The starting design is a nanobody of 125 residues that sits with all three CDR loops against a patch of strands and adjoining loops on its target, a histidine phosphatase family protein from Candidatus Uhrbacteria.

Target sequence: MNYNFTDSVLLVIRHGEFDKFGRMTEDSFKQALSFGQTHLSNITLAGVVISEKIRTLITAATICRGGGAQTDSGFCSLHDSGSDDIAQIKTELIKICLQIIDKNKKGVGGNLLMVTHLPILIAINKEAGGNSALVFPPLSGLMINLDPLSGKFTIIERMC

Starting nanobody: EVQLVESGGGLVEAGGSLRLSCVASGLTRRLYAMAWFRQVPGQEREFVSHINMVTGSTYYADSVKGRFTISRDNAKNAMYLQMNELKPDDTAVYYCAAHQGLRNNYFEPDGYDFWGQGTQVTVSS

Co-folded model of the target and the binder:
Amino acid sequence: MNYNFTDSVLLVIRHGEFDKFGRMTEDSFKQALSFGQTHLSNITLAGVVISEKIRTLITAATICRGGGAQTDSGFCSLHDSGSDDIAQIKTELIKICLQIIDKNKKGVGGNLLMVTHLPILIAINKEAGGNSALVFPPLSGLMINLDPLSGKFTIIERMC
Amino acid sequence: EVQLVESGGGLVEAGGSLRLSCVASGLTRRLYAMAWFRQVPGQEREFVSHINMVTGSTYYADSVKGRFTISRDNAKNAMYLQMNELKPDDTAVYYCAAHQGLRNNYFEPDGYDFWGQGTQVTVSS
Repeated sequence: MNYNFTDSVLLVIRHGEFDKFGRMTEDSFKQALSFGQTHLSNITLAGVVISEKIRTLITAATICRGGGAQTDSGFCSLHDSGSDDIAQIKTELIKICLQIIDKNKKGVGGNLLMVTHLPILIAINKEAGGNSALVFPPLSGLMINLDPLSGKFTIIERMC
Repeated sequence: EVQLVESGGGLVEAGGSLRLSCVASGLTRRLYAMAWFRQVPGQEREFVSHINMVTGSTYYADSVKGRFTISRDNAKNAMYLQMNELKPDDTAVYYCAAHQGLRNNYFEPDGYDFWGQGTQVTVSS
């Protein structure tokens, strides 16, 4: 593959809170809209990564609505292995990132939104060398640089 | 307020070398990337080189590959451009650019939030 600038910025966010009826709580809905407005205004996302759980999709869509963010590749589901095994997560995430790079601007990395679960976010933080004492309430996470050729995660900053 | 200050420009004969510097100040957040652009009067700003301030990854325009080297010093929030084997076609104002977060286009000027004043590089005959 012909890669000219493959580094991608991955915005990794814990899904919002949902009530017992499967609806996003009013507070999480407001937080997700505000998060999108703050961080994604006028941003084109190369892709959105979610899990098979509906709460990640609803959270991601709400964040995108808040920022008016558009996505070139639509939503991609991360394979759910039932595990926070970072090697499996990295393998699947790298595949998704390379597919997005191939489809968008050949050889160019992009901006990715990933809405995920707490154990996966903790594993990504650890893999990226982040502070192990960090806590991630709903709608918080990390902005990381992902090099899909090396598979290296590097923390840019914490996201609230 | 973030400020970028370039230095190191000047007059040099063809085949010579120059080293440009750009130092960032006023940072409350980490820079994600810094870049060099250049501009000849009457033309659009042209991408020269990019450095990822987080990873150190570097990228070059084809016209400067092998002759120019971009580098960083994160302790000083600085980047440098070593320009070797200079040609008259390299004559331009060189601008330092930077950004702190998500952006849509790293090879175009609208992908950067902060800009320096520019430093003139003139390569003679």

Residues are numbered sequentially along each chain, not by an antibody scheme. All structures and binding changes are computed, and none is confirmed by measurement.

In CDR1, R29 forms a salt bridge with target E157, and Y32 lies against target V9, N145 and I156. In CDR2, N52 hydrogen-bonds to target D7 and N145, while in CDR3, L102 rests on target V9, I43 and N111. The binder's H50, Y59, Y106 and F107 gather around target F5.

Modelled in complex with the target, the mutant with V to G at position 54 appears to be a weaker binder. Valine lies against target T154 and I156, and glycine has no side chain to offer them. That loss may be why the mutant cannot be placed reliably.

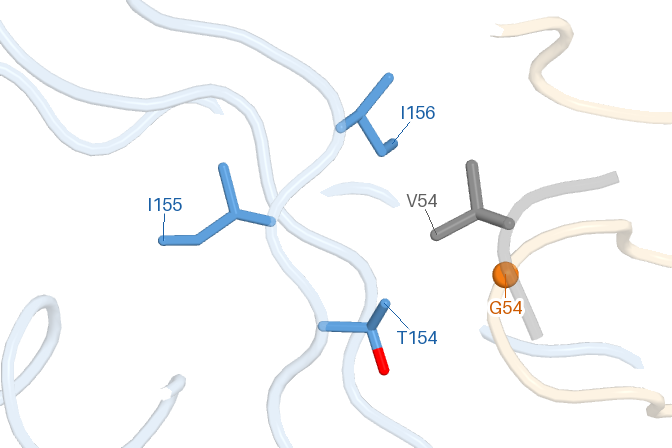
V to G at position 54 beside target T154 and I156, with the old side chain gray, the new one orange and target residues blue. These views use one predicted model apiece and draw its polar contacts as dashes; some don't hold up in repeat predictions, and the text doesn't count them.

With R to D at position 29, H to M at 50, Y to W at 59 and Y to S at 106, the binder's predicted hold loosens sharply. No dependable pose emerges. An acid replaces the partner of target E157, and much of the cluster around target F5 changes, but these effects cannot be separated.

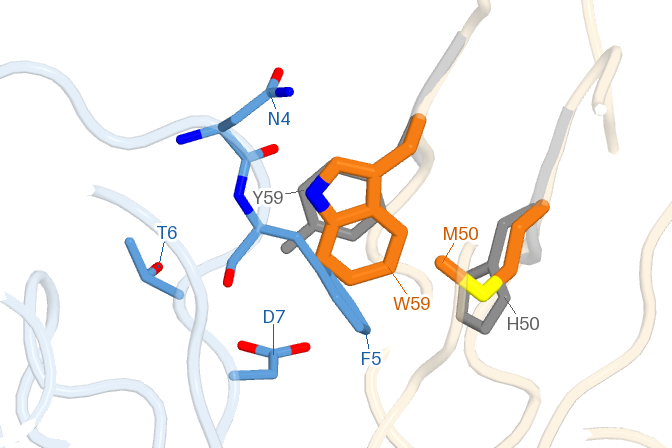
Y to W at position 59 and H to M at 50, laid onto the earlier pose near target N4 and F5.

Set against the current lead, still the starting design, the mutant with N to S at position 52 has far inferior computed binding. Its placement is uncertain, but serine is shorter than asparagine and probably cannot hydrogen-bond to both target D7 and N145 as the amide does.

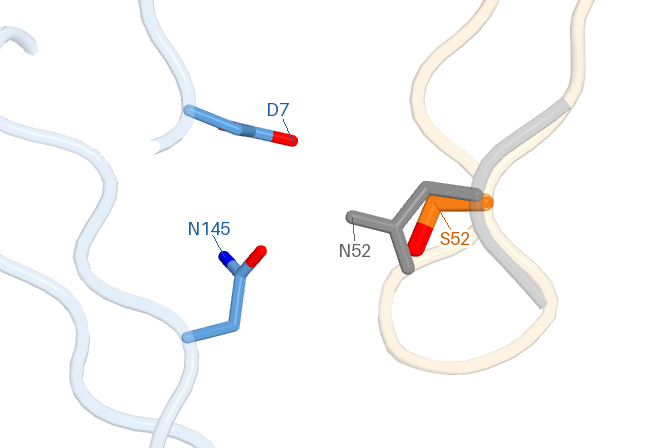
N to S at position 52, overlaid on the earlier pose with target D7 and N145.

Next to the current lead, the mutant with R to Y at position 29, N to D at 52, R to K at 103 and Y to E at 106 is predicted to bind much worse. It has no convincing pose. The charge that pairs with target E157 is gone, and the new acids may repel target D7.

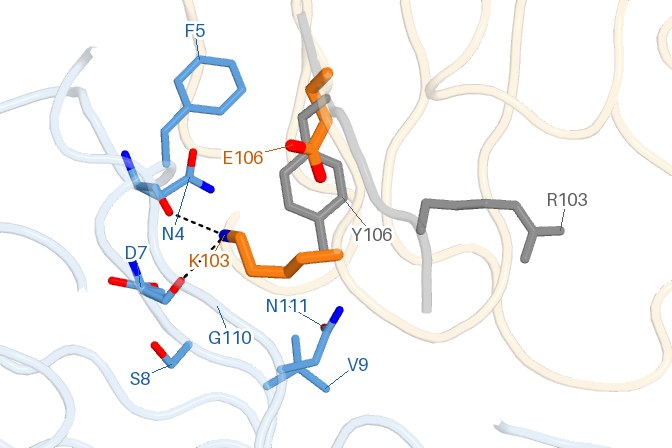
R to K at position 103 and Y to E at 106, with target F5, D7 and N111.

The mutant with Y to R at position 106, modelled on the target, seems a stronger binder and becomes the current lead. Arginine lies against target F5 as tyrosine did, and binder L102 now reaches target M143. A flat, positive guanidinium group may suit a site with an aromatic ring and the acidic target D7 nearby.

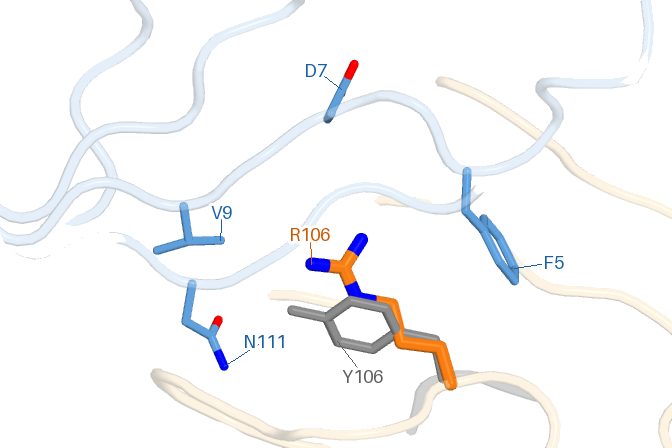
Y to R at position 106, near target F5 and D7.

With V to Y at position 54, the modelled grip loosens. Tyrosine keeps the contacts with target T154 and I156 and hydrogen-bonds to the latter's backbone, while binder S57 gains a hydrogen bond to target D7. However, binder Y32 no longer packs against target N145, nor binder L102 against target M143. Accommodating the ring may cost more than its new bonds repay.

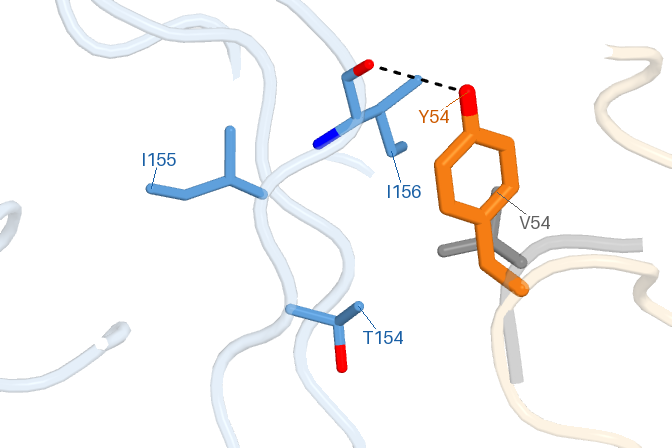
V to Y at position 54, alongside target T154 and I156.

When the mutant with L to D at position 102 is compared with the current lead, its predicted binding is greatly inferior. Leucine nestles among target V9, L11, I43, N111 and M143, a mostly nonpolar group. Burying a carboxylate there would probably strip it of water without compensation, and the mutant finds no trustworthy pose.

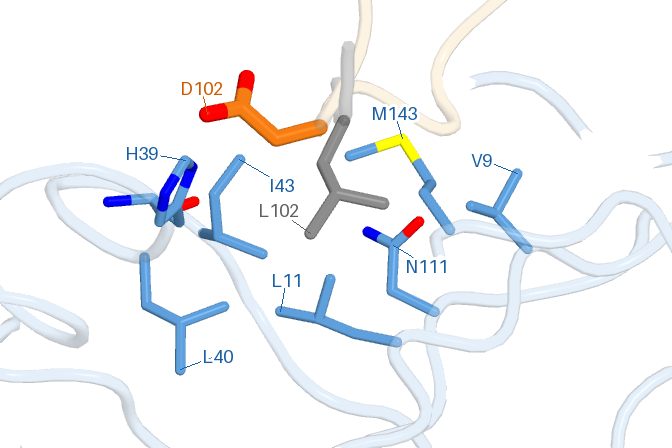
L to D at position 102, superimposed on the earlier pose among target V9, L11, I43 and M143.

The mutant with Y to S at position 32 is expected to bind worse than the current lead. Tyrosine covers target V9, N145 and I156 and hydrogen-bonds to N145, whereas serine only grazes I156. A hydroxyl apparently achieves little here without the ring's reach and surface.

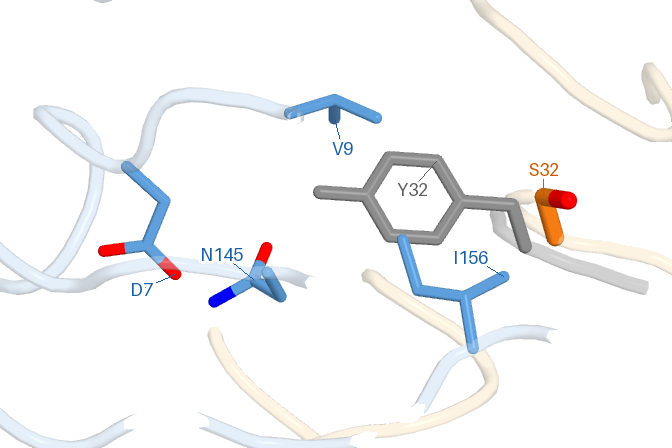
Y to S at position 32, with target V9, N145 and I156.

In the modelled complex, the mutant with N to G at position 105, R to Q at 106, F to L at 107 and E to N at 108 looks like a weaker binder. Positions 105 and 108 make no lasting target contact before or after. Binder Q106 and L107 still meet target F5, but position 107 loses target K106 and V108, and binder Y32 stops packing against target N145. No single mutation can be blamed.

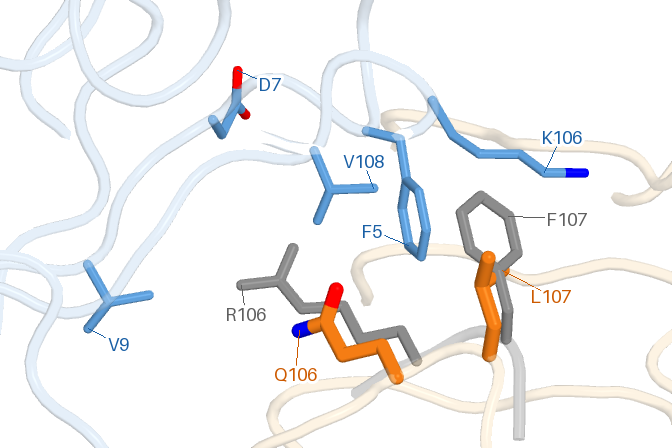
F to L at position 107 and R to Q at 106, with target F5, K106 and V108.

With V to I at position 54, R to H at 103, R to Y at 106 and F to Y at 107, the computed hold slackens greatly. Restoring tyrosine at 106 undoes an earlier gain, which probably contributes. With no reliable pose, contacts cannot explain the rest.

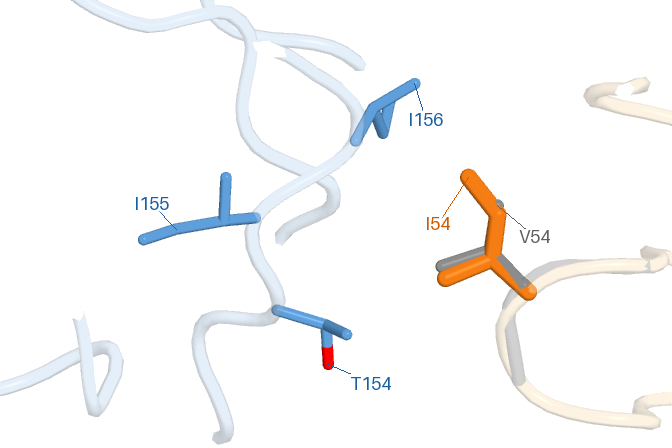
V to I at position 54, placed on the earlier pose by target T154 and I156.

Set against the current lead, the mutant with R to P at position 30, V to A at 54, Y to V at 59 and R to L at 103 shows superior predicted binding, and all four mutations carry forward. Binder P30 rests on target E157, where arginine only brushed target I155 and I156. Binder A54 keeps target I156 but gives up T154, which binder T55 picks up.

Binder V59 stays on target F5 and trades target N4 for Y3, which the binder's F47 and F107 also reach. Binder L103 makes a backbone hydrogen bond to target N111, which R103 hardly touched in the previous lead. Smaller side chains may allow a closer fit, although this mutant alone cannot apportion the credit.

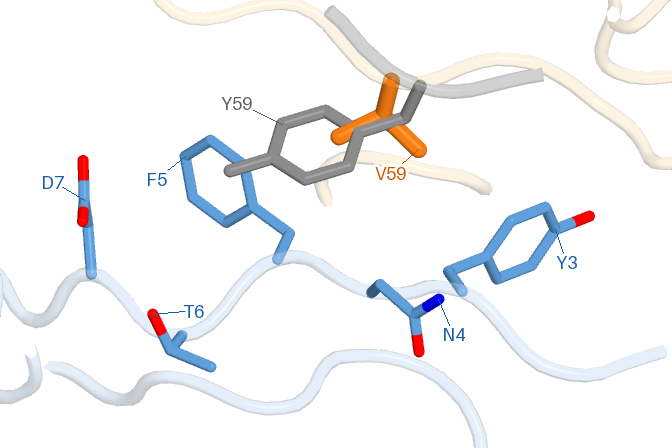
Y to V at position 59, near target Y3, N4 and F5.

Next to this new lead, the mutant with F to L at position 107 is predicted to bind about equally well, and it is not adopted. Leucine retains target Y3 and F5 and loses target G107, so the aromatic ring seems dispensable.

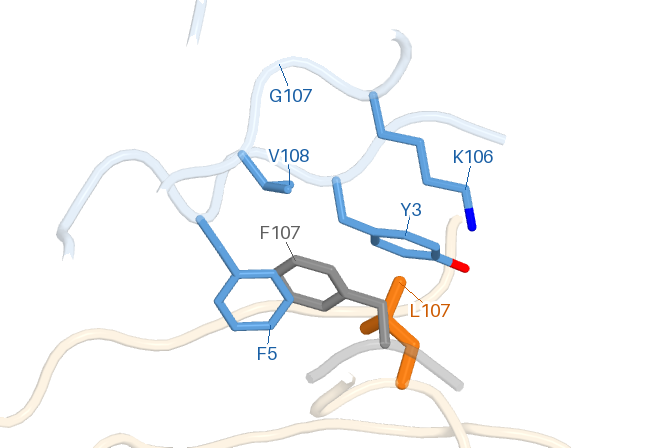
F to L at binder position 107, with target Y3, F5 and G107.

Modelled with the target, the mutant with P to R at position 30 appears a much weaker binder. Arginine merely skims target I155 and I156, and the packing against target E157 disappears. Farther away, binder F47 loses target Y3, and binder V59 loses target Y3 and F5. This reversal isolates the value of proline in the current lead, perhaps because its rigid ring shapes CDR1 and helps seat the whole binder.

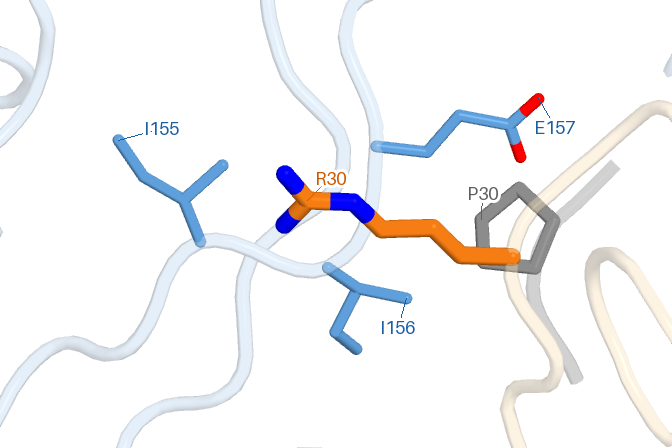
P to R at position 30, beside target I155, I156 and E157.

With R to K at position 29, N to Y at 52, G to S at 101 and R to K at 106, the predicted hold loosens severely, and the pose shifts. Binder K29 lacks the salt bridge to target E157, and binder K106 has no stable target contact. Binder Y52 swaps a hydrogen bond to target N145 for packing against target Y3 and I156, while binder S101 meets target H39. Other contacts form, but they apparently fail to offset these losses and the departure of binder Y32 from target V9 and I156.

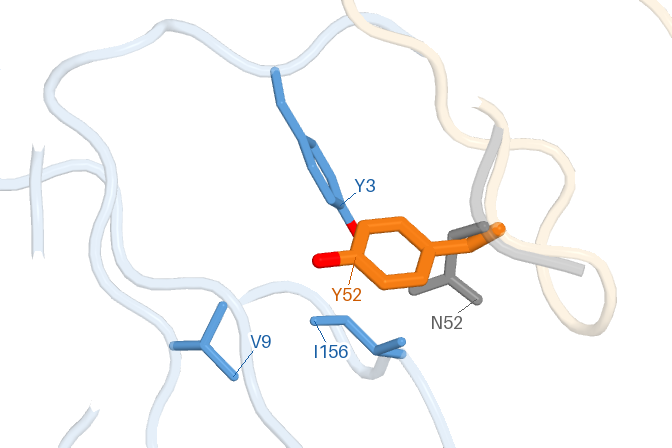
N to Y at position 52 near target Y3, V9 and I156, with the old binder laid onto the new pose.

Compared with the current lead, the mutant with F to G at position 107 has superior computed binding and is kept. Phenylalanine lay against target Y3, F5 and G107, whereas glycine scarcely reaches F5. Binder N104 also loses its contacts with target N42, I43 and T44. In exchange, binder L102 gains target L11, and binder L103 gains target S8 and V9. Glycine may free CDR3 to settle its leucines more fully onto the strands.

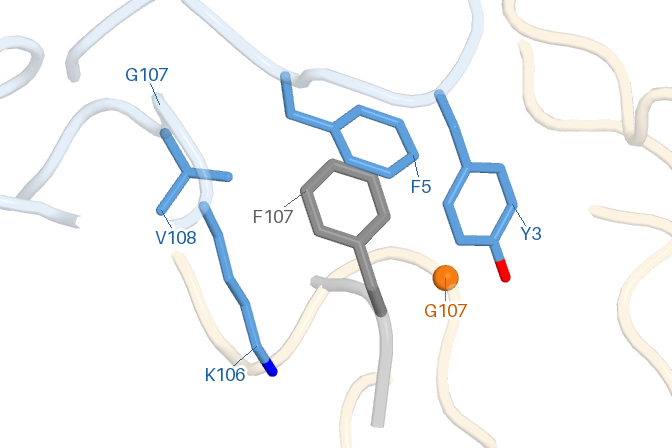
F to G at binder position 107, near target Y3, F5 and G107.

This last mutant is the best design, with a confidently modelled interface and far better predicted binding than the start. It carries P30, A54, V59, L103, R106 and G107. Its R106 lies against target F5, forms a salt bridge with target D7 and hydrogen-bonds to the backbone of both.

Final nanobody: EVQLVESGGGLVEAGGSLRLSCVASGLTRPLYAMAWFRQVPGQEREFVSHINMATGSTVYADSVKGRFTISRDNAKNAMYLQMNELKPDDTAVYYCAAHQGLLNNRGEPDGYDFWGQGTQVTVSS

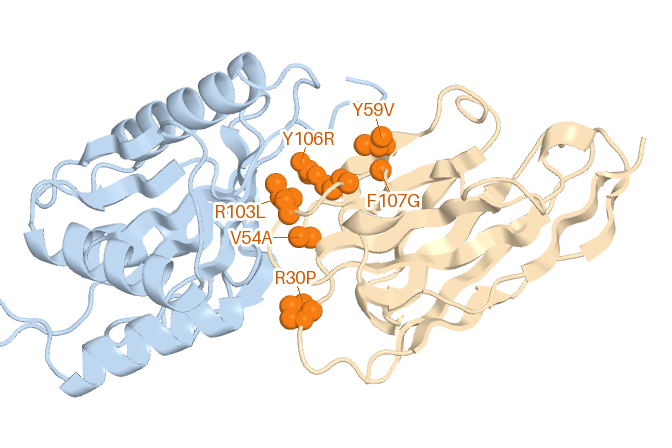
The whole final complex, with the target pale blue, the binder pale orange and side chains that differ from the start as orange spheres.

The predictions favor a binder that covers the target's nonpolar strand surface and pairs with the polar groups around it. Leucine at 102 serves target V9, L11, I43 and M143, tyrosine at 32 spans target V9 and I156, and asparagine at 52 links target D7 and N145. Arginine at 106 suits target F5 and D7, while proline at 30 meets target E157 beside the salt bridge from binder R29, which is never tested alone. Glycine is preferred to phenylalanine at 107. Alanine at 54, valine at 59 and leucine at 103 are supported only as part of a group.

The same predictions disfavor an acid at 102, a short serine at 32 or 52, and either glycine or a bulky tyrosine at 54. They also caution against adding a local contact that unseats packing elsewhere.